The target was a heme-binding protein from Streptomyces.

Target sequence: MTTVEQLGATVTETRTITLAGAQQGITAALRKAEELGARVAIVVLDAGGHVQALARMDGAPAVATSVAQNKASTALVVRTPTNEFAEAIKQDAVLVSSLASQPGMALFSGGLPLVSDGTPVGSIGVSGGMGDEDLNVAQAGAAAIV

Starting binder sequence: SLFDHLENPVVGMQLFEYFNLLLKDAKKEGGDEKIIKEAEEIFEELGEEVRFNHDPEKVKELMKKFLEVIQ

Modelled complex:
């Protein structure tokens, strides 16, 4: 008869962004989007990858919400800004095409991990803009949180 | 192929963002100004299509034109 061997603590604590933190980030991101004349969707995920807060500006592309969530998810999982990931793969069009079709993945600029005291506590994703707008909006949101 | 799955608007949007990166690289490398301007015009039309219209045949047409220009 095999007994269960105890390998250590069975639970641990995880720090995550609060709703208040997510709302503060969205407010800052929306101000930046207005400044740029951009119409975007903004998604803030908690450390577990669940939507903590979401805003879609009037006139933003409908598809922007899904892409913004994918950018936030990717940034959380890889713990890296999505534009840095995009730079690493941009020369491989076959890989880009393959990854662009994967559910839940977004490869390109506008996703950022939210890091507090060296630990990811969530992520932010922005989509629907042109050029560097998604990244600039995401950075403004992140700066208001961490 | 880049043109697979364009009926999914998410794929079109992501490839549009990939094309932005290609355009930025071309500008950074000091490409021909006339070619860059032509690519920018196609890129802008592509942006309107992928963000608001979602016609996969038009998206495919614009993506092909962009790639022919930027090489």

All structures and outcomes described here were computed predictions, not laboratory measurements.

In the first design, the N20Y substitution enhanced predicted affinity for the target. Asn20, in the binder's first helix, had only grazed target Gly131. The longer Tyr20 lay against Gly131 and Asp132 and hydrogen-bonded to the latter, so its reach probably explained the gain. This design became the parent sequence.

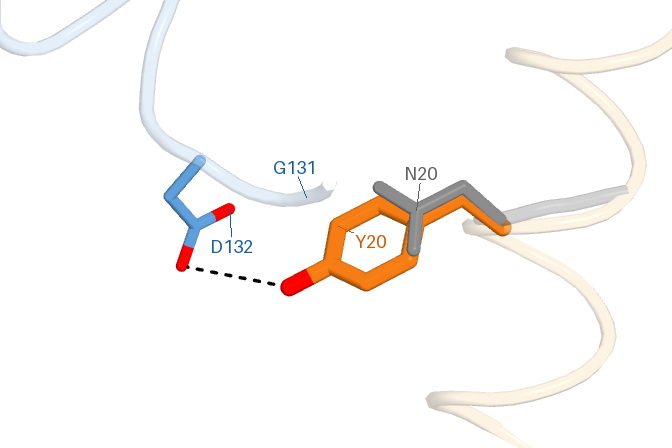
N20Y beside target Gly131 and Asp132, with the old side chain gray, the new one orange and target residues blue. These views use one predicted model apiece and draw its polar contacts as dashes; the description keeps to bonds found in a majority of the models.

Under H5S/Y18D, predicted affinity went down sharply. Binder His5, in the opening loop, had rested on target Ser101, while Tyr18 in the first helix had covered target Lys90, Val96 and Phe108 and hydrogen-bonded to the Lys90 backbone. The variant could not be placed reliably. A carboxylate may have suited this largely nonpolar patch poorly, although H5S could also have contributed.

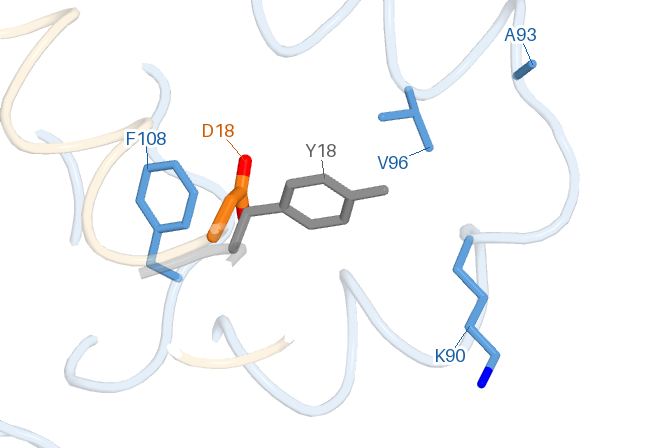
Y18D with target Lys90, Ala93, Val96 and Phe108.

The parent sequence was next changed by Q14F/E17Y, and predicted binding was impaired. In the first helix, Gln14 had hydrogen-bonded to the target backbone at Ala100, Met105 and Leu107, and Glu17 had formed a salt bridge with target Lys71. Both new rings touched target Phe108, and Tyr17 also met Ser109, but those polar bonds were gone. The binder's opening loop also lost its hold on target Ser97 and Ser101.

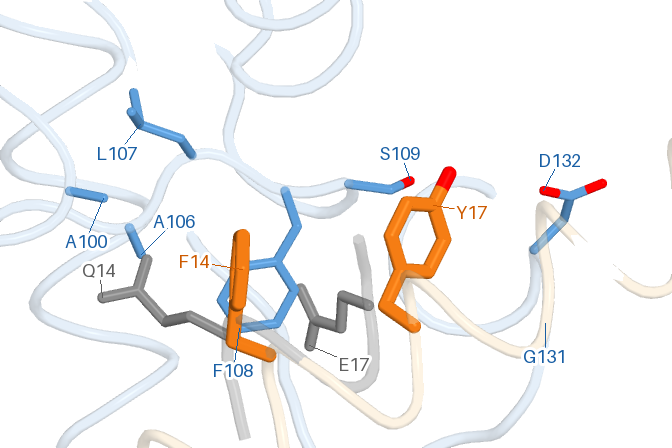
Q14F/E17Y with target residues including Ala100, Leu107, Phe108 and Ser109.

With L2E/Y18L, predicted binding suffered. Binder Leu2 had lain against target Ser97, and glutamate replaced this nonpolar group with a charge. Leucine kept position 18 hydrophobic but lacked tyrosine's ring and hydroxyl. No dependable binding geometry emerged, and the two effects could not be separated.

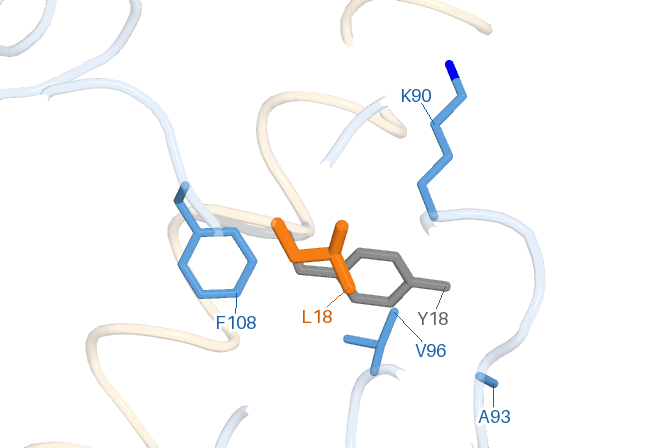
Y18L with target Lys90, Ala93, Val96 and Phe108.

The M13I/Q14W pair worsened predicted binding. Flexible Met13 in the first helix had stretched across target Pro61, Val63 and Val67. Branched isoleucine may have fitted there less well, or tryptophan may have been too bulky to replace Gln14 against the target backbone. The variant's position was too uncertain to tell.

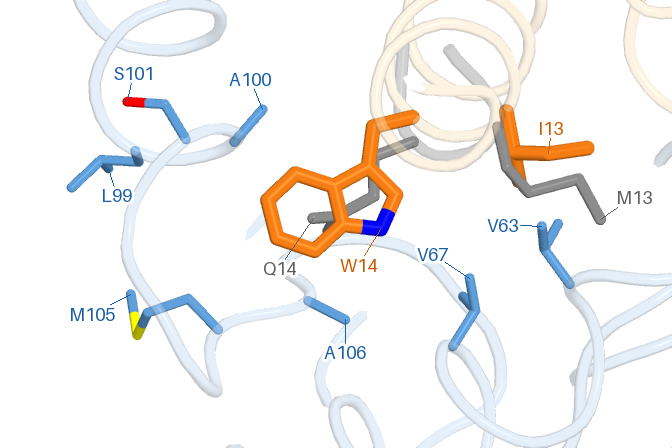
M13I/Q14W with target residues including Val63, Val67, Ala100 and Met105.

The F52L substitution reduced predicted affinity. Phe52, in the binder's second helix, had rested on target Pro61, whereas Leu52 made no lasting contact. Binder Tyr20 also lost touch with target Asp132. Aromatic faces pack well against proline, and this one may have steadied the wider interface.

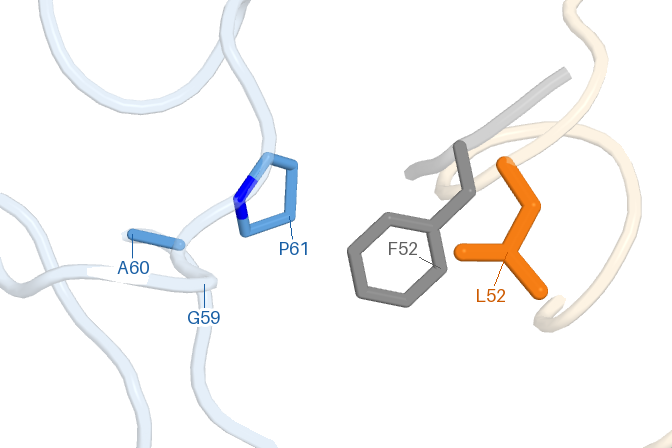
F52L with target Gly59, Ala60 and Pro61.

Under Y20T, predicted affinity went down. Threonine retained a hydroxyl but no longer engaged target Gly131 or Asp132, and a new hydrogen bond from binder Glu17 to target Ser127 did not compensate. Like the original asparagine, threonine appeared too short for this position.

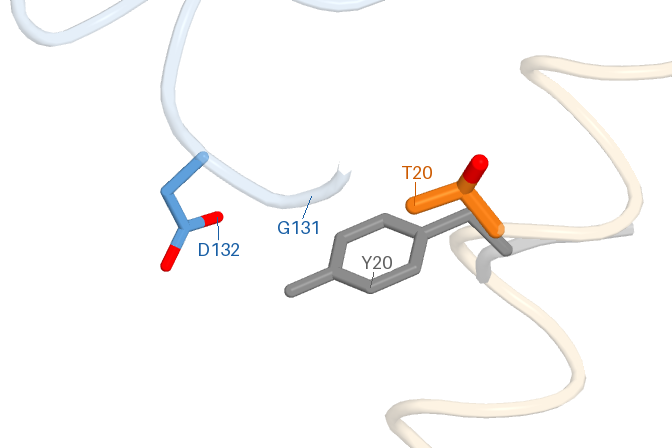
Y20T with target Gly131 and Asp132.

The binder was then changed by Q14F alone, which impaired predicted binding. Phe14 packed broadly, against target Val96, Leu99, Ala100, Ala106, Leu107 and Phe108, but could not reproduce glutamine's hydrogen bonds. Exposed backbone groups need polar partners, and covering them with a ring probably cost more than the added packing returned.

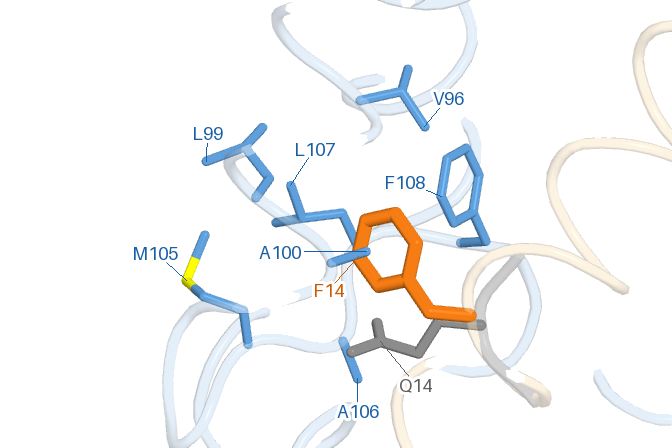
Q14F with target residues including Val96, Leu99, Ala100 and Phe108.

With Q14N/F43Y, predicted binding improved. The shorter Asn14 kept the hydrogen bond to the target's Ala100 backbone but gave up those to Met105 and Leu107, and neighboring binder Leu15 now touched Ala100. In the second helix, Tyr43 preserved phenylalanine's packing on target Met130 and added a hydrogen bond to the Gly131 backbone. Either substitution could have supplied the gain, and both entered the parent sequence.

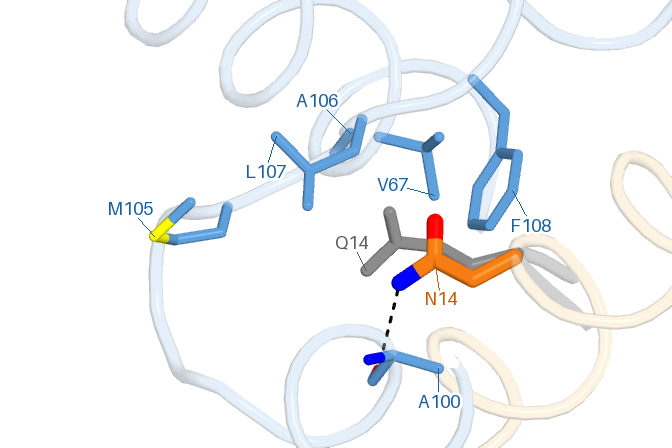
Q14N with target residues including Ala100, Met105, Leu107 and Phe108.

The Y20K/L21Q pair greatly worsened predicted binding and left no trustworthy model of the complex. Lysine might have paired with target Asp132, but it removed the Tyr20 ring, while glutamine put a polar group where binder Leu21 had touched target Ala86. Losing adjacent packing residues plausibly loosened this part of the first helix.

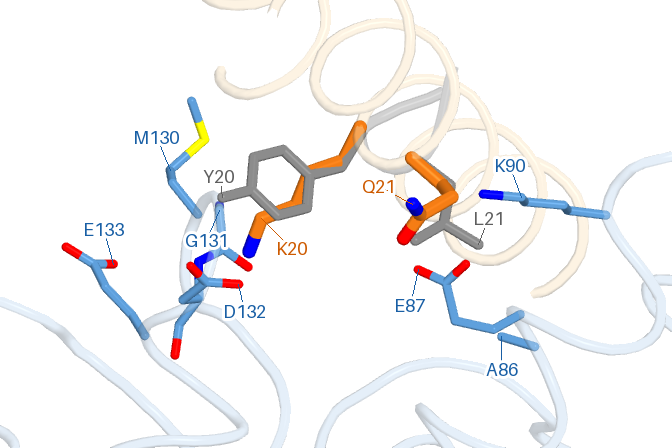
Y20K/L21Q laid onto the earlier design's pose, with target residues including Ala86, Gly131 and Asp132.

The E17D/V59T substitutions greatly enhanced predicted affinity. Like glutamate, binder Asp17 formed a salt bridge with target Lys71, packed on Phe108 and sat near the like-charged Asp134. Position 59, in the third helix, had no sustained target contact as either valine or threonine. The contacts therefore did not explain the gain. Both substitutions were carried forward.

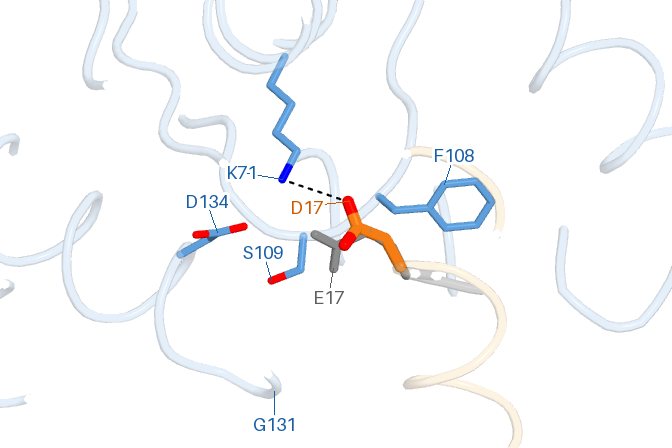
E17D with target residues including Lys71, Phe108 and Asp134.

Under F16K/Y18T, predicted affinity went up. In the first helix, Lys16 traded phenylalanine's packing on target Met130 for a hydrogen bond to the Gly129 backbone. Thr18 still touched target Lys90 and Val96, but lost the Phe108 contact and the bond to the Lys90 backbone. Binder Leu2 moved from target Ser97 onto Ala93 and Val96, a better nonpolar match, and Asp17 left both Lys71 and Asp134. The gain may have come from this overall resettling, and the pair joined the parent sequence.

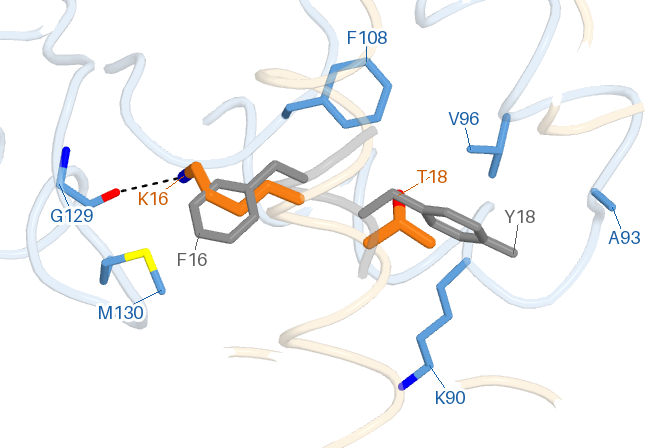
F16K/Y18T with target residues including Lys90, Val96, Gly129 and Met130.

The parent sequence was changed by N14Q/D17E, and predicted binding was severely impaired. Each side chain grew by a methylene. Gln14 lost asparagine's hydrogen bond to the target's Ala100 backbone, while Glu17 lost aspartate's bond to the Ser109 backbone and approached the negative Asp134. Binder Ser1 and Leu2 also lost their contacts. Both residues had been present in the starting binder, so the interface had apparently come to depend on shorter side chains.

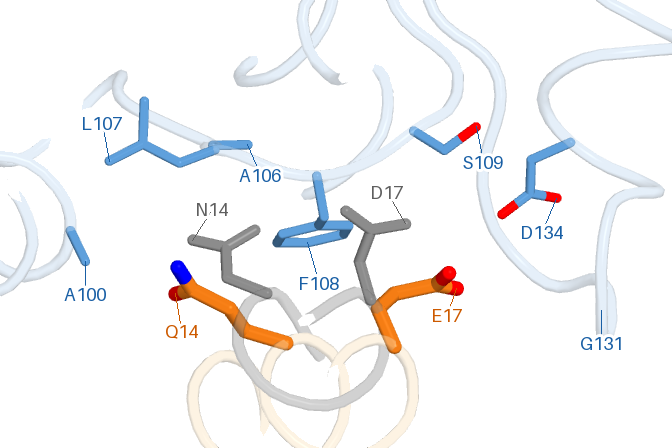
N14Q/D17E with target residues including Ala100, Phe108, Ser109 and Asp134.

With N14W, predicted binding suffered badly. Trp14 touched only target Phe108, losing both the packing and the hydrogen bond at Ala100, and binder Ser1 and Leu2 again disengaged. As with phenylalanine, a large ring seemed a poor replacement for an amide facing the target backbone.

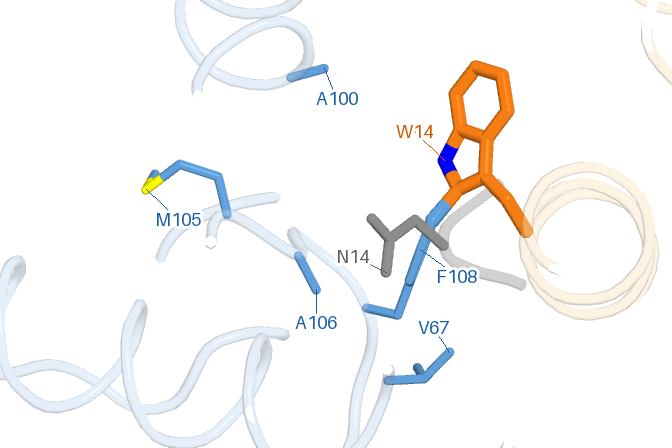
N14W with target residues including Ala100, Met105 and Phe108.

The Y43R/E44F pair markedly worsened predicted binding. Arginine removed the binder ring that had packed on target Met130 and the hydroxyl that could bond to Gly131, while phenylalanine replaced a glutamate that had only brushed Met130. Loss of Tyr43 was a plausible cause, but the variant's placement was unreliable and neither substitution was isolated.

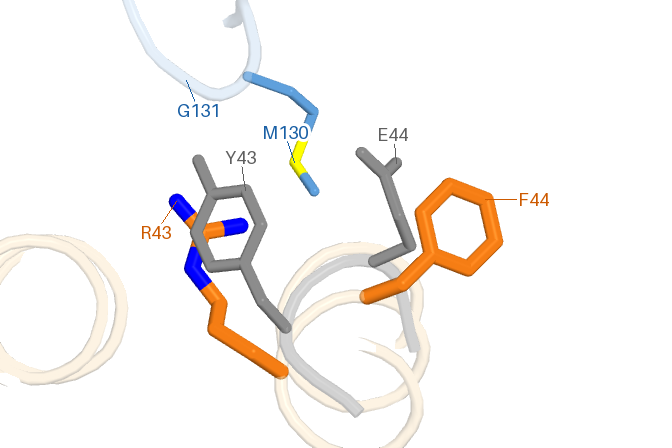
Y43R/E44F with target Met130 and Gly131.

The D17E/Y43F substitutions greatly reduced predicted affinity. Binder Glu17 again lost the bond to the target's Ser109 backbone and lay near Asp134. Phe43 still packed on target Met130 but, lacking a hydroxyl, could not bond to Gly131. Binder Ser1 and Leu2 lost their contacts once more. The resemblance to N14Q/D17E pointed toward glutamate, although D17E was never tested alone.

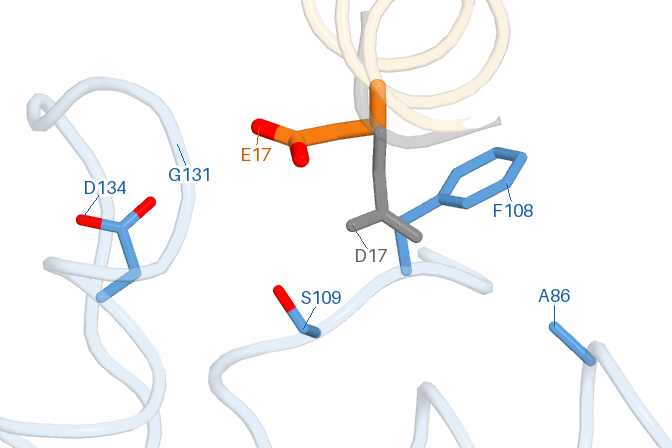
D17E with target residues including Phe108, Ser109 and Asp134.

The best design overall was the one produced by F16K/Y18T. It carried Q14N/F16K/E17D/Y18T/N20Y/F43Y/V59T, had a confidently modelled interface and was predicted to bind far better than the starting binder.

Final binder sequence: SLFDHLENPVVGMNLKDTFYLLLKDAKKEGGDEKIIKEAEEIYEELGEEVRFNHDPEKTKELMKKFLEVIQ

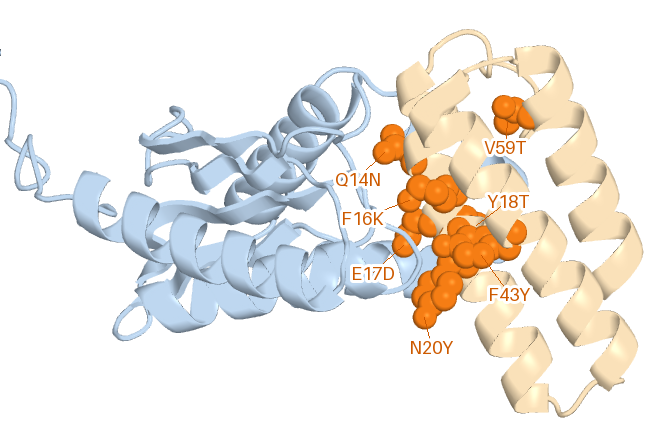
The whole final complex, with the target pale blue, the binder pale orange and side chains that differ from the start as orange spheres.

For this target, the predictions favored a first helix with short polar side chains at its center: Asn14 bonding to the target's Ala100 backbone, and Asp17 to the Ser109 backbone, both beside Phe108. They favored aromatic residues farther out, with Tyr20 reaching target Asp132, Phe52 resting on Pro61, and Tyr43 spanning Met130 and Gly131. Lys16 and Thr18 were favored as a pair. Nonpolar support came from binder Leu2 on target Ala93 and Val96, Met13 on Val63 and Val67, and Leu21 near Ala86.

Single substitutions argued against large rings at binder position 14, a short side chain at 20 and leucine at 52. Paired substitutions argued, less directly, against glutamate at 17, aspartate or leucine at 18 and loss of tyrosine at 43. Side chains of the right length to bond with the target's exposed backbone generally fared better in the predictions than those that merely added bulk.